User: My target is the bacterial CRISPR-associated endoribonuclease Cas2: MAEKHWHLITYDVRDPKRLRKVARALEGYGTRIQYSVFRCRLDPRAMEKLHWELNKLMEAEDDLLVIPLCPGCAAKVPTHSSGDQSDWGQPPPTFQIL
My starting binder is a nanobody: QWQLVESGGGLVQAGGSLRLSCTASGFLGRILLYAWYRQTAGNEREWVAYIVNEWFTEYAKSVKGRFTISRDNAKNTVYLQMNSLKPEDTAVYYCATARYRISTGEYRMYWGQGTPVTVSS

A model of the two together, with the target as the first chain:
């Protein structure tokens, strides 16, 4: 089965109009928890779609960070799919240079 | 040209404390994430902690409650306060950041050269 994983998505967008568009796109995928920070539960297909949408909206001066979260870190935001993973902490995944 | 420069490593007795610093320069835009990794001889680097923005922090289980990560954005500097040090904390500590390449959906890691920490029993 395709696994959904929680992600923290944060961004620094220089233009106010682009900032609003980026935030609106992310609202389709998750919940804002702070200015320019979203918590989204994504499988690989949803991540590809979000990546494509953000690539169309963001410019070279803007910055994006996508961080997979451990299940315990994700427990603060209710989801209908997270019941069997509560409170179990794991280290974040290793980043790659590509 | 970008740079990450660690400092503050050294020799300390078990139970002691050290504060590591890492100053970033030459990066385009704001650094959203800083992380600390460490490496012992013959092993792969292991993640220690990260901080996202000014407030979201996470720690490896082995250091949680003893280490604190913080940052000063005005100085482009990240800190690792290491308390209650144990001999198993002996390692070379690396400052790191990551950039997400939107065009490929991939991360690129940027590493400092490391600062050695030795905790004697």
């Amino acid at each position: 089965m395709a696994e959904k994983h929680w992600h923290l998505i944060t961004y620094d967008v220089r233009d106010p109009k682009r900032l609003r568009k980026v935030a609106r796109a992310l609202e389709g995928y998750g919940t804002r928890i702070q200015y320019s920070v979203f918590r989204c539960r994504l499988d690989p297909r949803a991540m590809e779609k979000l990546h494509w949408e953000l690539n169309k909206l963001m410019e070279a001066e803007d910055d994006l960070l996508v961080i997979p979260l451990c299940p315990g870190c994700a427990a603060k935001v209710p989801t209908h799919s997270s019941g069997d993973q509560s409170d179990w902490g794991q280290p974040p995944p290793t980043f790659q240079i590509l | 040209q970008w740079q990450l420069v660690e400092s503050g490593g050294g020799l300390v007795q078990a139970g002691g404390s050290l504060r590591l610093s890492c100053t970033a320069s030459g990066f385009l835009g704001r650094i959203l994430l800083y992380a600390w990794y460490r490496q012992t001889a013959g092993n792969e680097r292991e993640w220690v902690a990260y901080i996202v923005n000014e407030w979201f922090t996470e720690y490896a289980k082995s250091v949680k409650g003893r280490f604190t990560i913080s940052r000063d954005n005005a100085k482009n500097t990240v800190y690792l306060q290491m308390n209650s040090l144990k001999p198993e904390d002996t390692a070379v500590y690396y400052c790191a950041t990551a950039r997400y390449r939107i065009s490929t959906g991939e991360y690129r890691m940027y590493w400092g050269q490391g600062t050695p920490v030795t905790v004697s029993s």
Where does it sit?

Reply: Every structure and binding effect described here is a computational prediction, not a measurement. With each chain numbered sequentially, the nanobody covers target strand residues including L8, T10, V37 and D63 to I67, helix residues H51, L54 and N55, and loop residue F95. CDR1 and CDR2 lie on the strands, while CDR3 also reaches the helix and F95.

User: Would ordering L32I with G105T give me a better binder than I have now?

Reply: In CDR1, L32 rests against target T10, Y11 and D63 to L65, while G105 in CDR3 grazes target H51. No, the prediction is a worse binder, with no reliable pose. Branching near the backbone may fit poorly at either position, but the pair leaves the cause open.

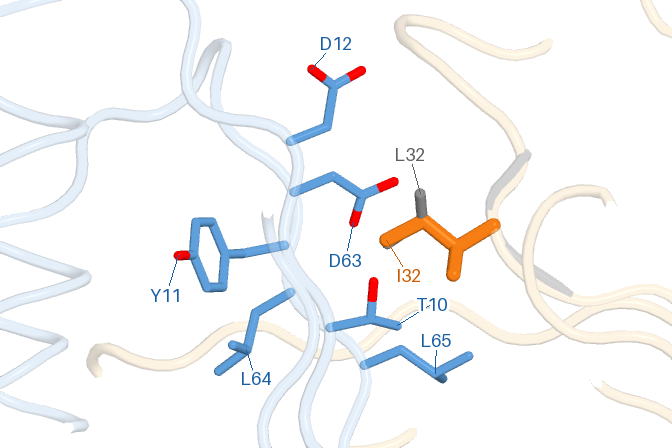
L32I is overlaid on the earlier pose, with the old side chain gray, the new one orange, and target residues including T10, Y11 and L64 blue. Dashes in these pictures mark polar contacts in a single prediction; the text follows the consensus of the predictions, so the two can differ.

User: Could Y107F give the binder a tighter hold?

Reply: Y107 in CDR3 contacts target L65, V66 and F95 and hydrogen bonds to the backbone of V66 and I67. No, the modelled hold stays similar. Phenylalanine only brushes target L65 and L98, but the pose moves and binder Y100 gains a backbone hydrogen bond with target L64, which may offset the losses.

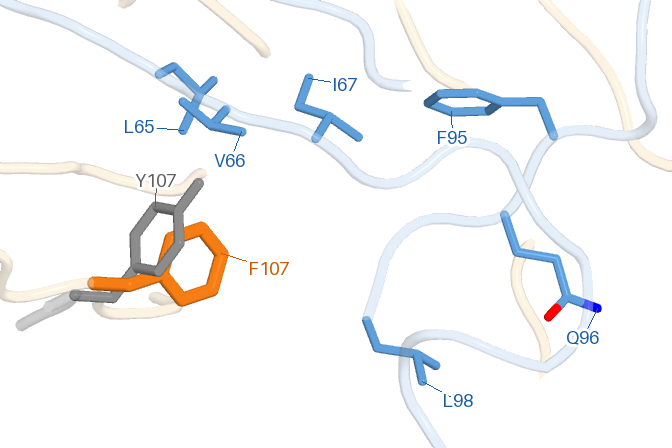
Y107F is shown with target L65, V66, I67 and F95.

User: Comment on whether G105Q favours or disfavours binding.

Reply: G105 has just a glancing contact with target H51. The mutation is predicted to do neither. Glutamine touches H51 just as lightly, suggesting room for a longer side chain but little for it to grip.

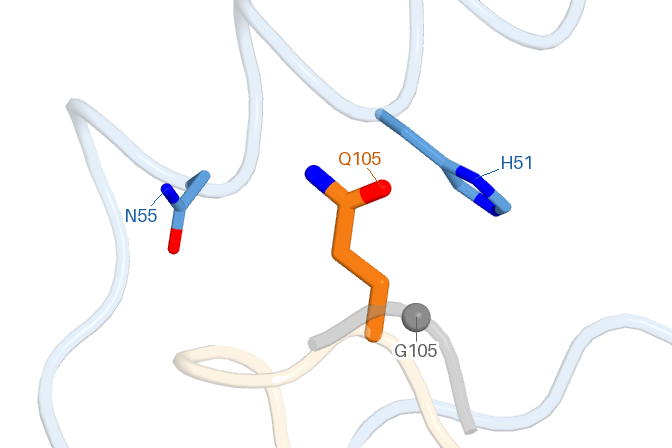
G105Q appears near target H51 and N55, with the old binder overlaid on the new pose.

User: Any binding benefit from Y107N?

Reply: This replaces the tyrosine lying against target L65, V66 and F95. None, it is a predicted liability, and no dependable pose emerges. Since phenylalanine is tolerated, aromatic bulk probably matters more here than a polar group.

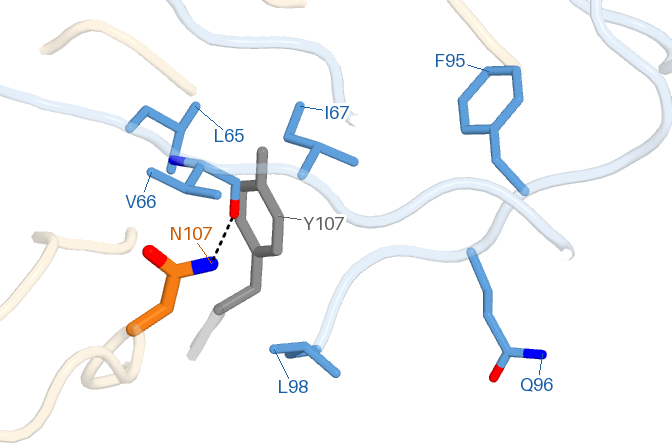
Y107N is shown beside target L65, V66 and F95.

User: How does binding shift, if at all, with V52I?

Reply: V52 in CDR2 nestles against target T10 and I67. Predicted binding shifts downward, so the starting sequence remains the working design. The mutant cannot be placed with confidence; perhaps this spot on the strands has no room for an extra carbon.

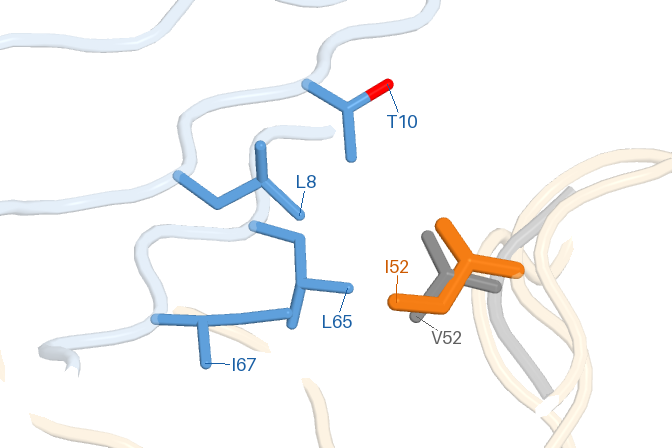
V52I is shown among target L8, T10, L65 and I67.

User: Would W55D give me a better binder?

Reply: W55 in CDR2 lies across target I33, Q34 and V37. No, expect an equivalent binder. The pose adjusts and aspartate hydrogen bonds to Q34. A small polar residue can apparently stand in for the large ring.

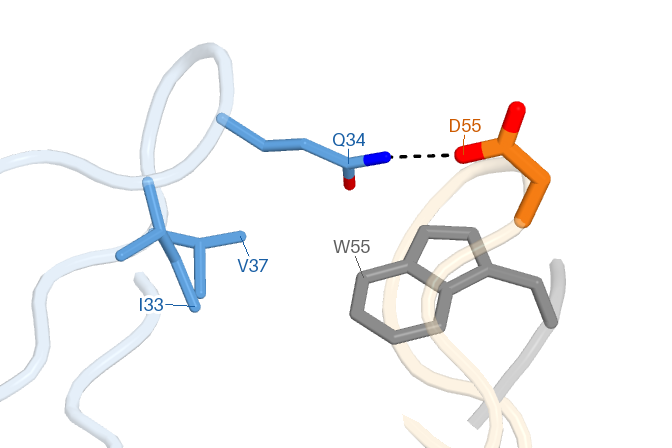
W55D is shown with target I33, Q34 and V37.

User: Could S103N tighten the hold?

Reply: S103 in CDR3 skims target N55. No, the computed hold stays similar. In a shifted pose, asparagine only brushes target A60, so it may be too short to engage that loop.

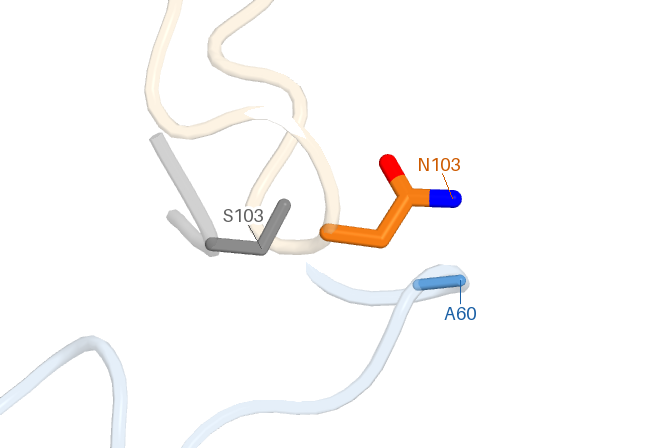
S103N appears near target A60, with the old binder superimposed on the new pose.

User: Does S103K favour or disfavour binding?

Reply: This changes the same serine at the edge of target N55. It strongly favours predicted binding, and the mutant becomes the working design. Lysine hydrogen bonds to the backbone of N55 and lies along target E59 and A60. Its reach probably helps, and its positive charge may suit this acidic loop. The pose also moves: binder V52 and N53 gain hydrogen bonds to target Q34 and Y35 respectively, while binder Y107 loses its bond to V66, so the effect may not be wholly local.

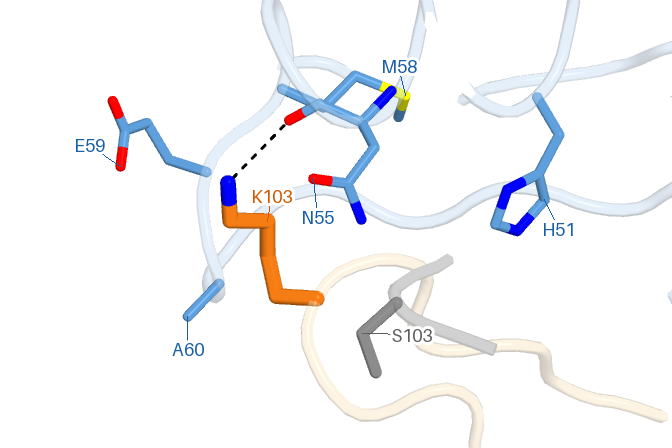
S103K is shown with target N55, M58, E59 and A60.

User: Any benefit from K103H?

Reply: K103 links the target's N55 backbone with E59 and A60. None, it is a severe liability in the prediction, with no trustworthy pose. Histidine is shorter, stiffer and mostly neutral, so it likely cannot reproduce lysine's contacts.

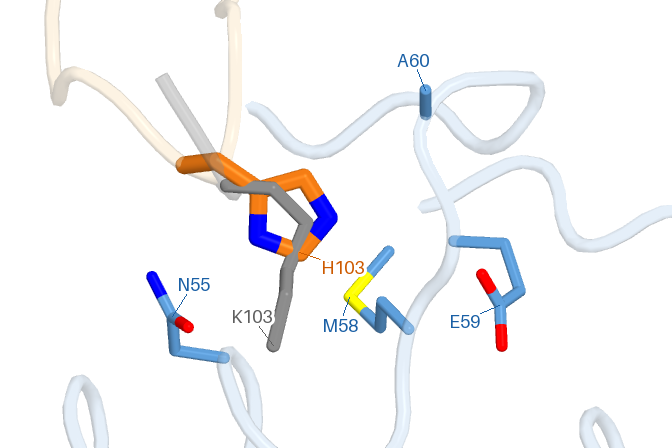
K103H is shown beside target N55, E59 and A60.

User: Can you tell me how binding shifts with F56Y?

Reply: F56 in CDR2 sits on a hydrophobic patch of target L8, I33 and L69. Predicted binding doesn't shift appreciably. Tyrosine keeps L8 and L69, although the backbones of binder V52 and E54 lose hydrogen bonds to target Q34. Retaining the ring may be enough.

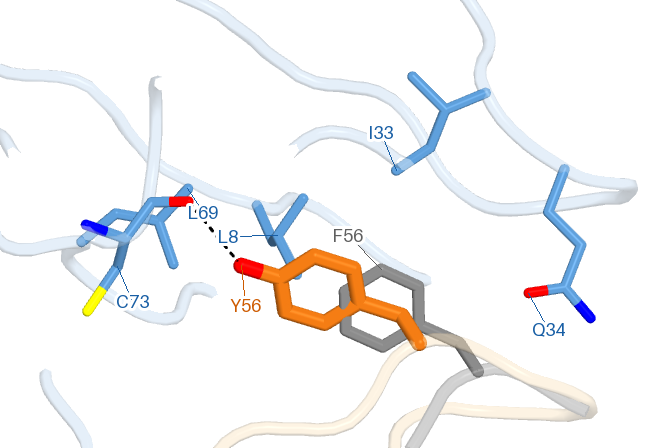
F56Y is shown with target L8, I33, Q34 and L69.

User: Would ordering Y100R get me a better binder?

Reply: Y100 in CDR3 presses against target H51, L64 and L98, hydrogen bonds to H51, and pairs its backbone with that of L64. No, the prediction is a far worse binder, without a credible pose. A flexible, charged arginine is probably a poor substitute for a ring in this partly hydrophobic site.

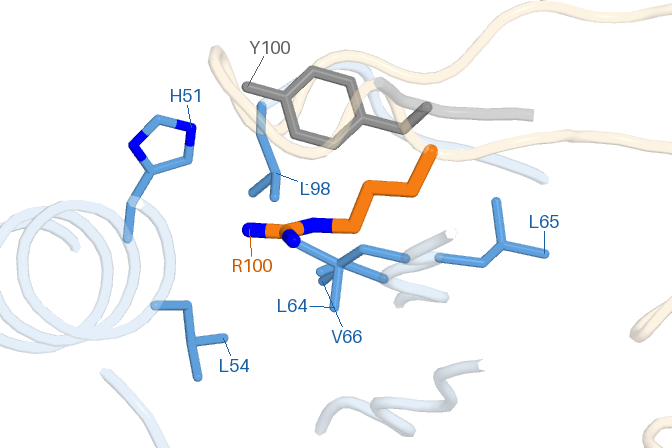
Y100R is overlaid on the earlier pose near target H51, L64 and L98.

User: Could Y100W give a tighter hold?

Reply: It replaces that same tyrosine between target H51 and L64. No, the modelled hold is much looser, and the placement is uncertain. Aromatic character alone seems insufficient: tryptophan may be too bulky, and it lacks tyrosine's hydroxyl.

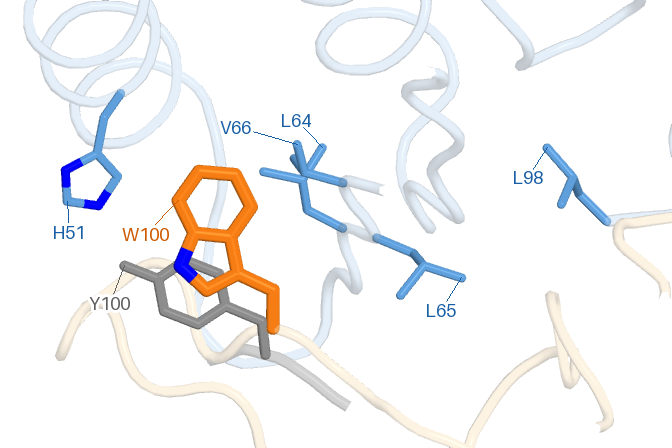
Y100W is shown among target H51, L64, V66 and L98.

User: Comment on whether E58D favours binding.

Reply: E58 in CDR2 makes no consistent contact with the target. The mutation neither favours nor disfavours computed binding. Aspartate is equally unengaged, and gains and losses elsewhere in the shifted pose appear to cancel.

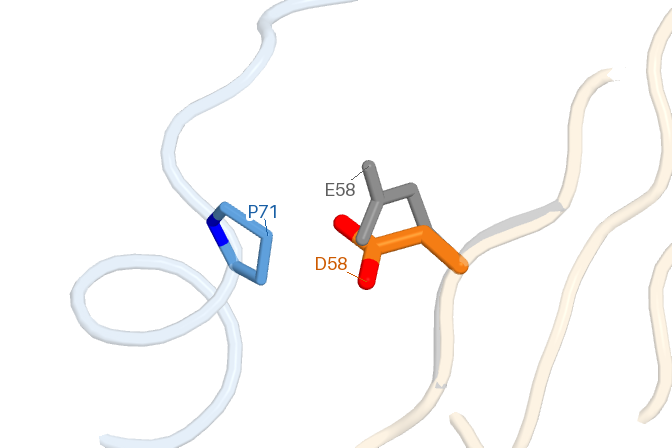
E58D appears with target P71, the old binder being overlaid on the new pose.

User: Any binding benefit from Y100F together with K103T?

Reply: Y100 hydrogen bonds to target H51, and K103 to the backbone of target N55. None, the pair is a major predicted liability and yields no reliable pose. Losing the hydroxyl, lysine's reach, or both could be responsible. The working design still carries only S103K.

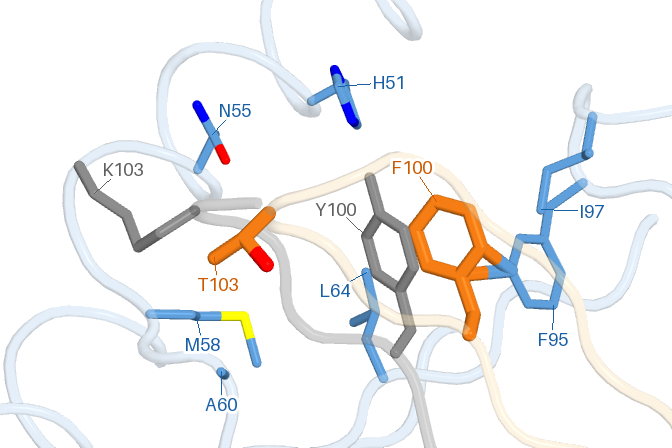
Y100F and K103T are shown with target H51, N55, A60 and L64.

User: How does binding shift, if at all, with L28K plus W55S?

Reply: L28 in CDR1 grazes target R14 and D63, while W55 rests on target I33 and Q34. Predicted binding shifts upward, and both mutations join the working design. The pose moves, with lysine still only grazing R14 and D63 and serine lightly touching Q34. These contacts don't explain the gain, and neither mutation can be credited alone.

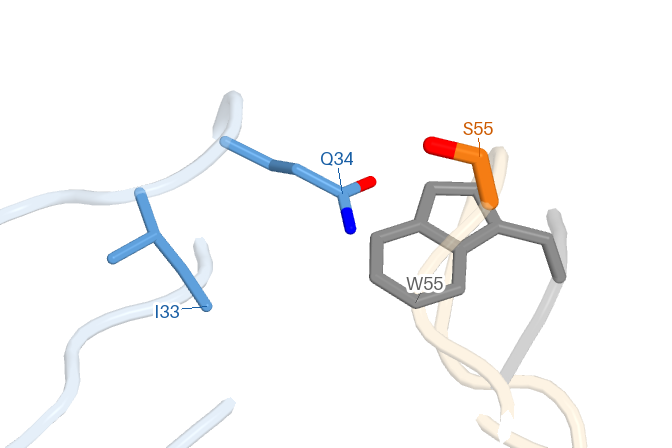
W55S is shown beside target I33 and Q34.

User: Would F56L with I102F make a better binder?

Reply: F56 covers target L8, I33 and L69. I102 in CDR3 fits among target H51, L54, N55, M58 and L64, with a backbone hydrogen bond to N55. No, expect a far worse binder. In the altered pose, leucine trades L69 for target Q34 and V37, while F102 stays on the helix but loses L64 and the N55 bond. Either size change could spoil the fit, even though both residues remain hydrophobic.

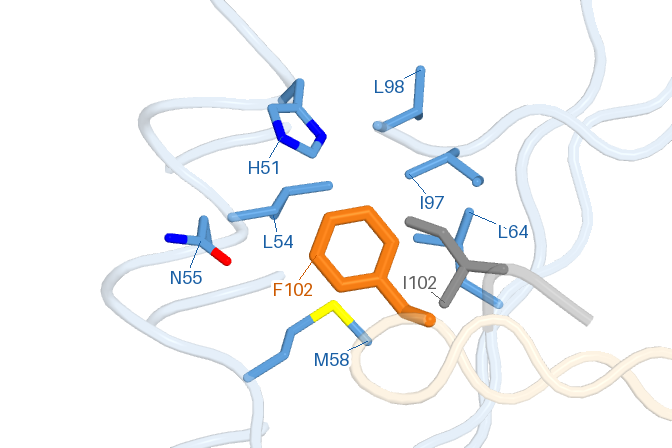
I102F is shown among target H51, L54, N55, M58 and L64.

User: Could N53Y tighten the hold on the target?

Reply: N53 in CDR2 touches target V37 and hydrogen bonds to the backbone of target Y35. Yes, a tighter hold is predicted, and N53Y enters the working design. Tyrosine gives up that bond but spreads over target Q34, S36 and V37, and as the pose shifts, binder V52 regains its backbone bond to Q34. Broader packing is the likely advantage.

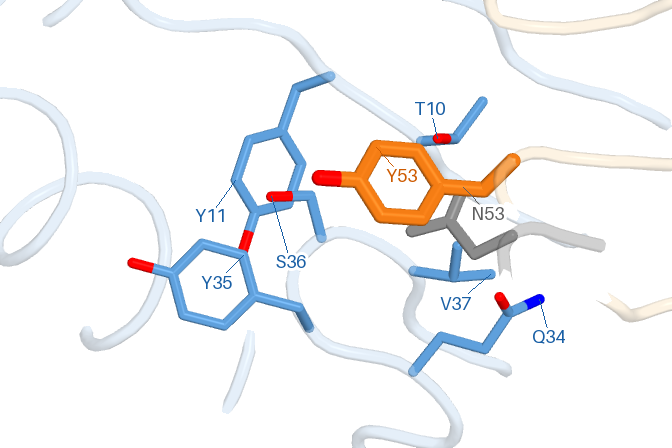
N53Y is shown with target Q34, Y35, S36 and V37.

User: Does E58Y favour or disfavour binding?

Reply: Binder E58 still has no stable partner on the target. The mutation disfavours predicted binding and is not kept. The pose shifts, but tyrosine finds no steady contact either, so the contacts leave this loss unexplained.

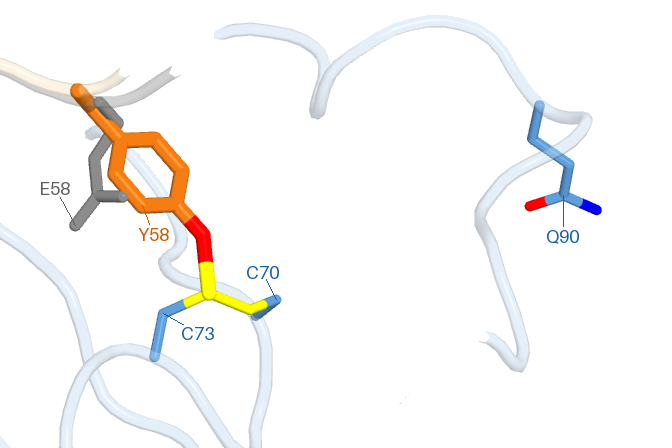
E58Y is shown with target C70, C73 and Q90.

User: Any binding benefit from Y53D?

Reply: Y53 lies over target Q34, S36 and V37. None, it is a predicted liability, so tyrosine stays. Aspartate still touches Q34 and V37 and hydrogen bonds to the side chain and backbone of S36, but binder V52 loses its bond to Q34. The new bonds may not repay the lost ring and the cost of partly burying a charge.

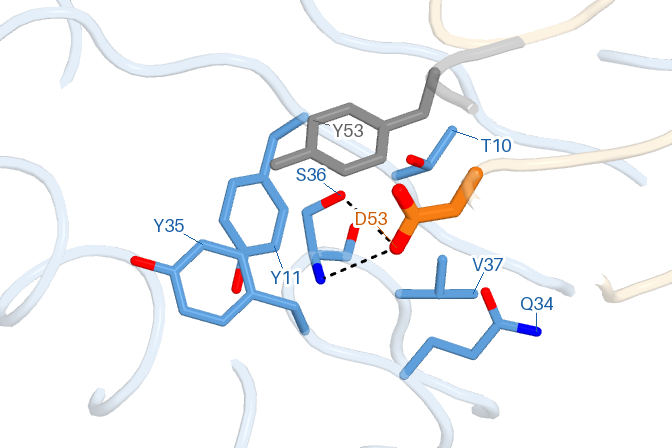
Y53D is shown beside target Q34, S36 and V37.

User: Which design comes out best overall?

Reply: The nanobody carrying L28K, N53Y, W55S and S103K is predicted to bind far better than the start, with a confidently modelled interface. Its sequence is: QWQLVESGGGLVQAGGSLRLSCTASGFKGRILLYAWYRQTAGNEREWVAYIVYESFTEYAKSVKGRFTISRDNAKNTVYLQMNSLKPEDTAVYYCATARYRIKTGEYRMYWGQGTPVTVSS

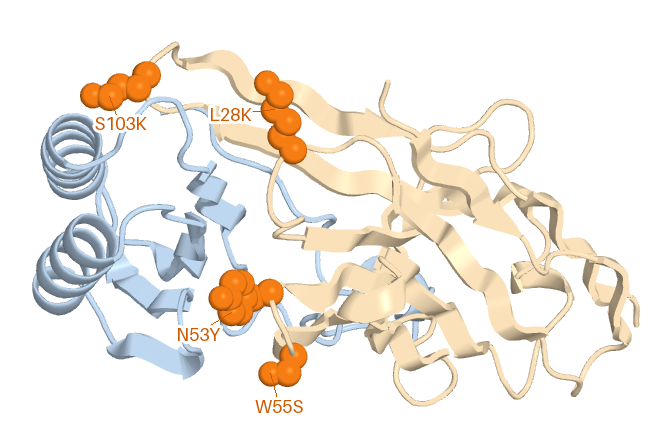
The whole complex shows the target in pale blue and the binder in pale orange, with side chains that differ from the start as orange spheres.

User: What does this target want from a binder?

Reply: In CDR3, the predictions favour tyrosine at 100 against target H51 and L64, and a long, positive lysine at 103 reaching from target N55 to A60. Between them, I102 fits against the helix, though it is never varied alone. Position 107, near target F95, appears to need an aromatic ring.

On the strands, they favour a compact valine at binder 52 and a broad tyrosine at 53, while 56 accepts phenylalanine or tyrosine against target L8 and L69. Binder L32 and L33 add hydrophobic packing, and R99 and R101 form salt bridges with target D63, though their individual contributions are untested. Binder position 55 can be small and polar: in the best design, its serine hydrogen bonds to target Q34.

The predictions argue against arginine or tryptophan at binder 100, histidine at 103, asparagine at 107, isoleucine at 52, aspartate at 53 and tyrosine at 58. They also disfavour the pairs L32I with G105T, Y100F with K103T, and F56L with I102F. At the closely packed positions, they favour matching size and shape, since even chemically similar replacements can lower predicted binding.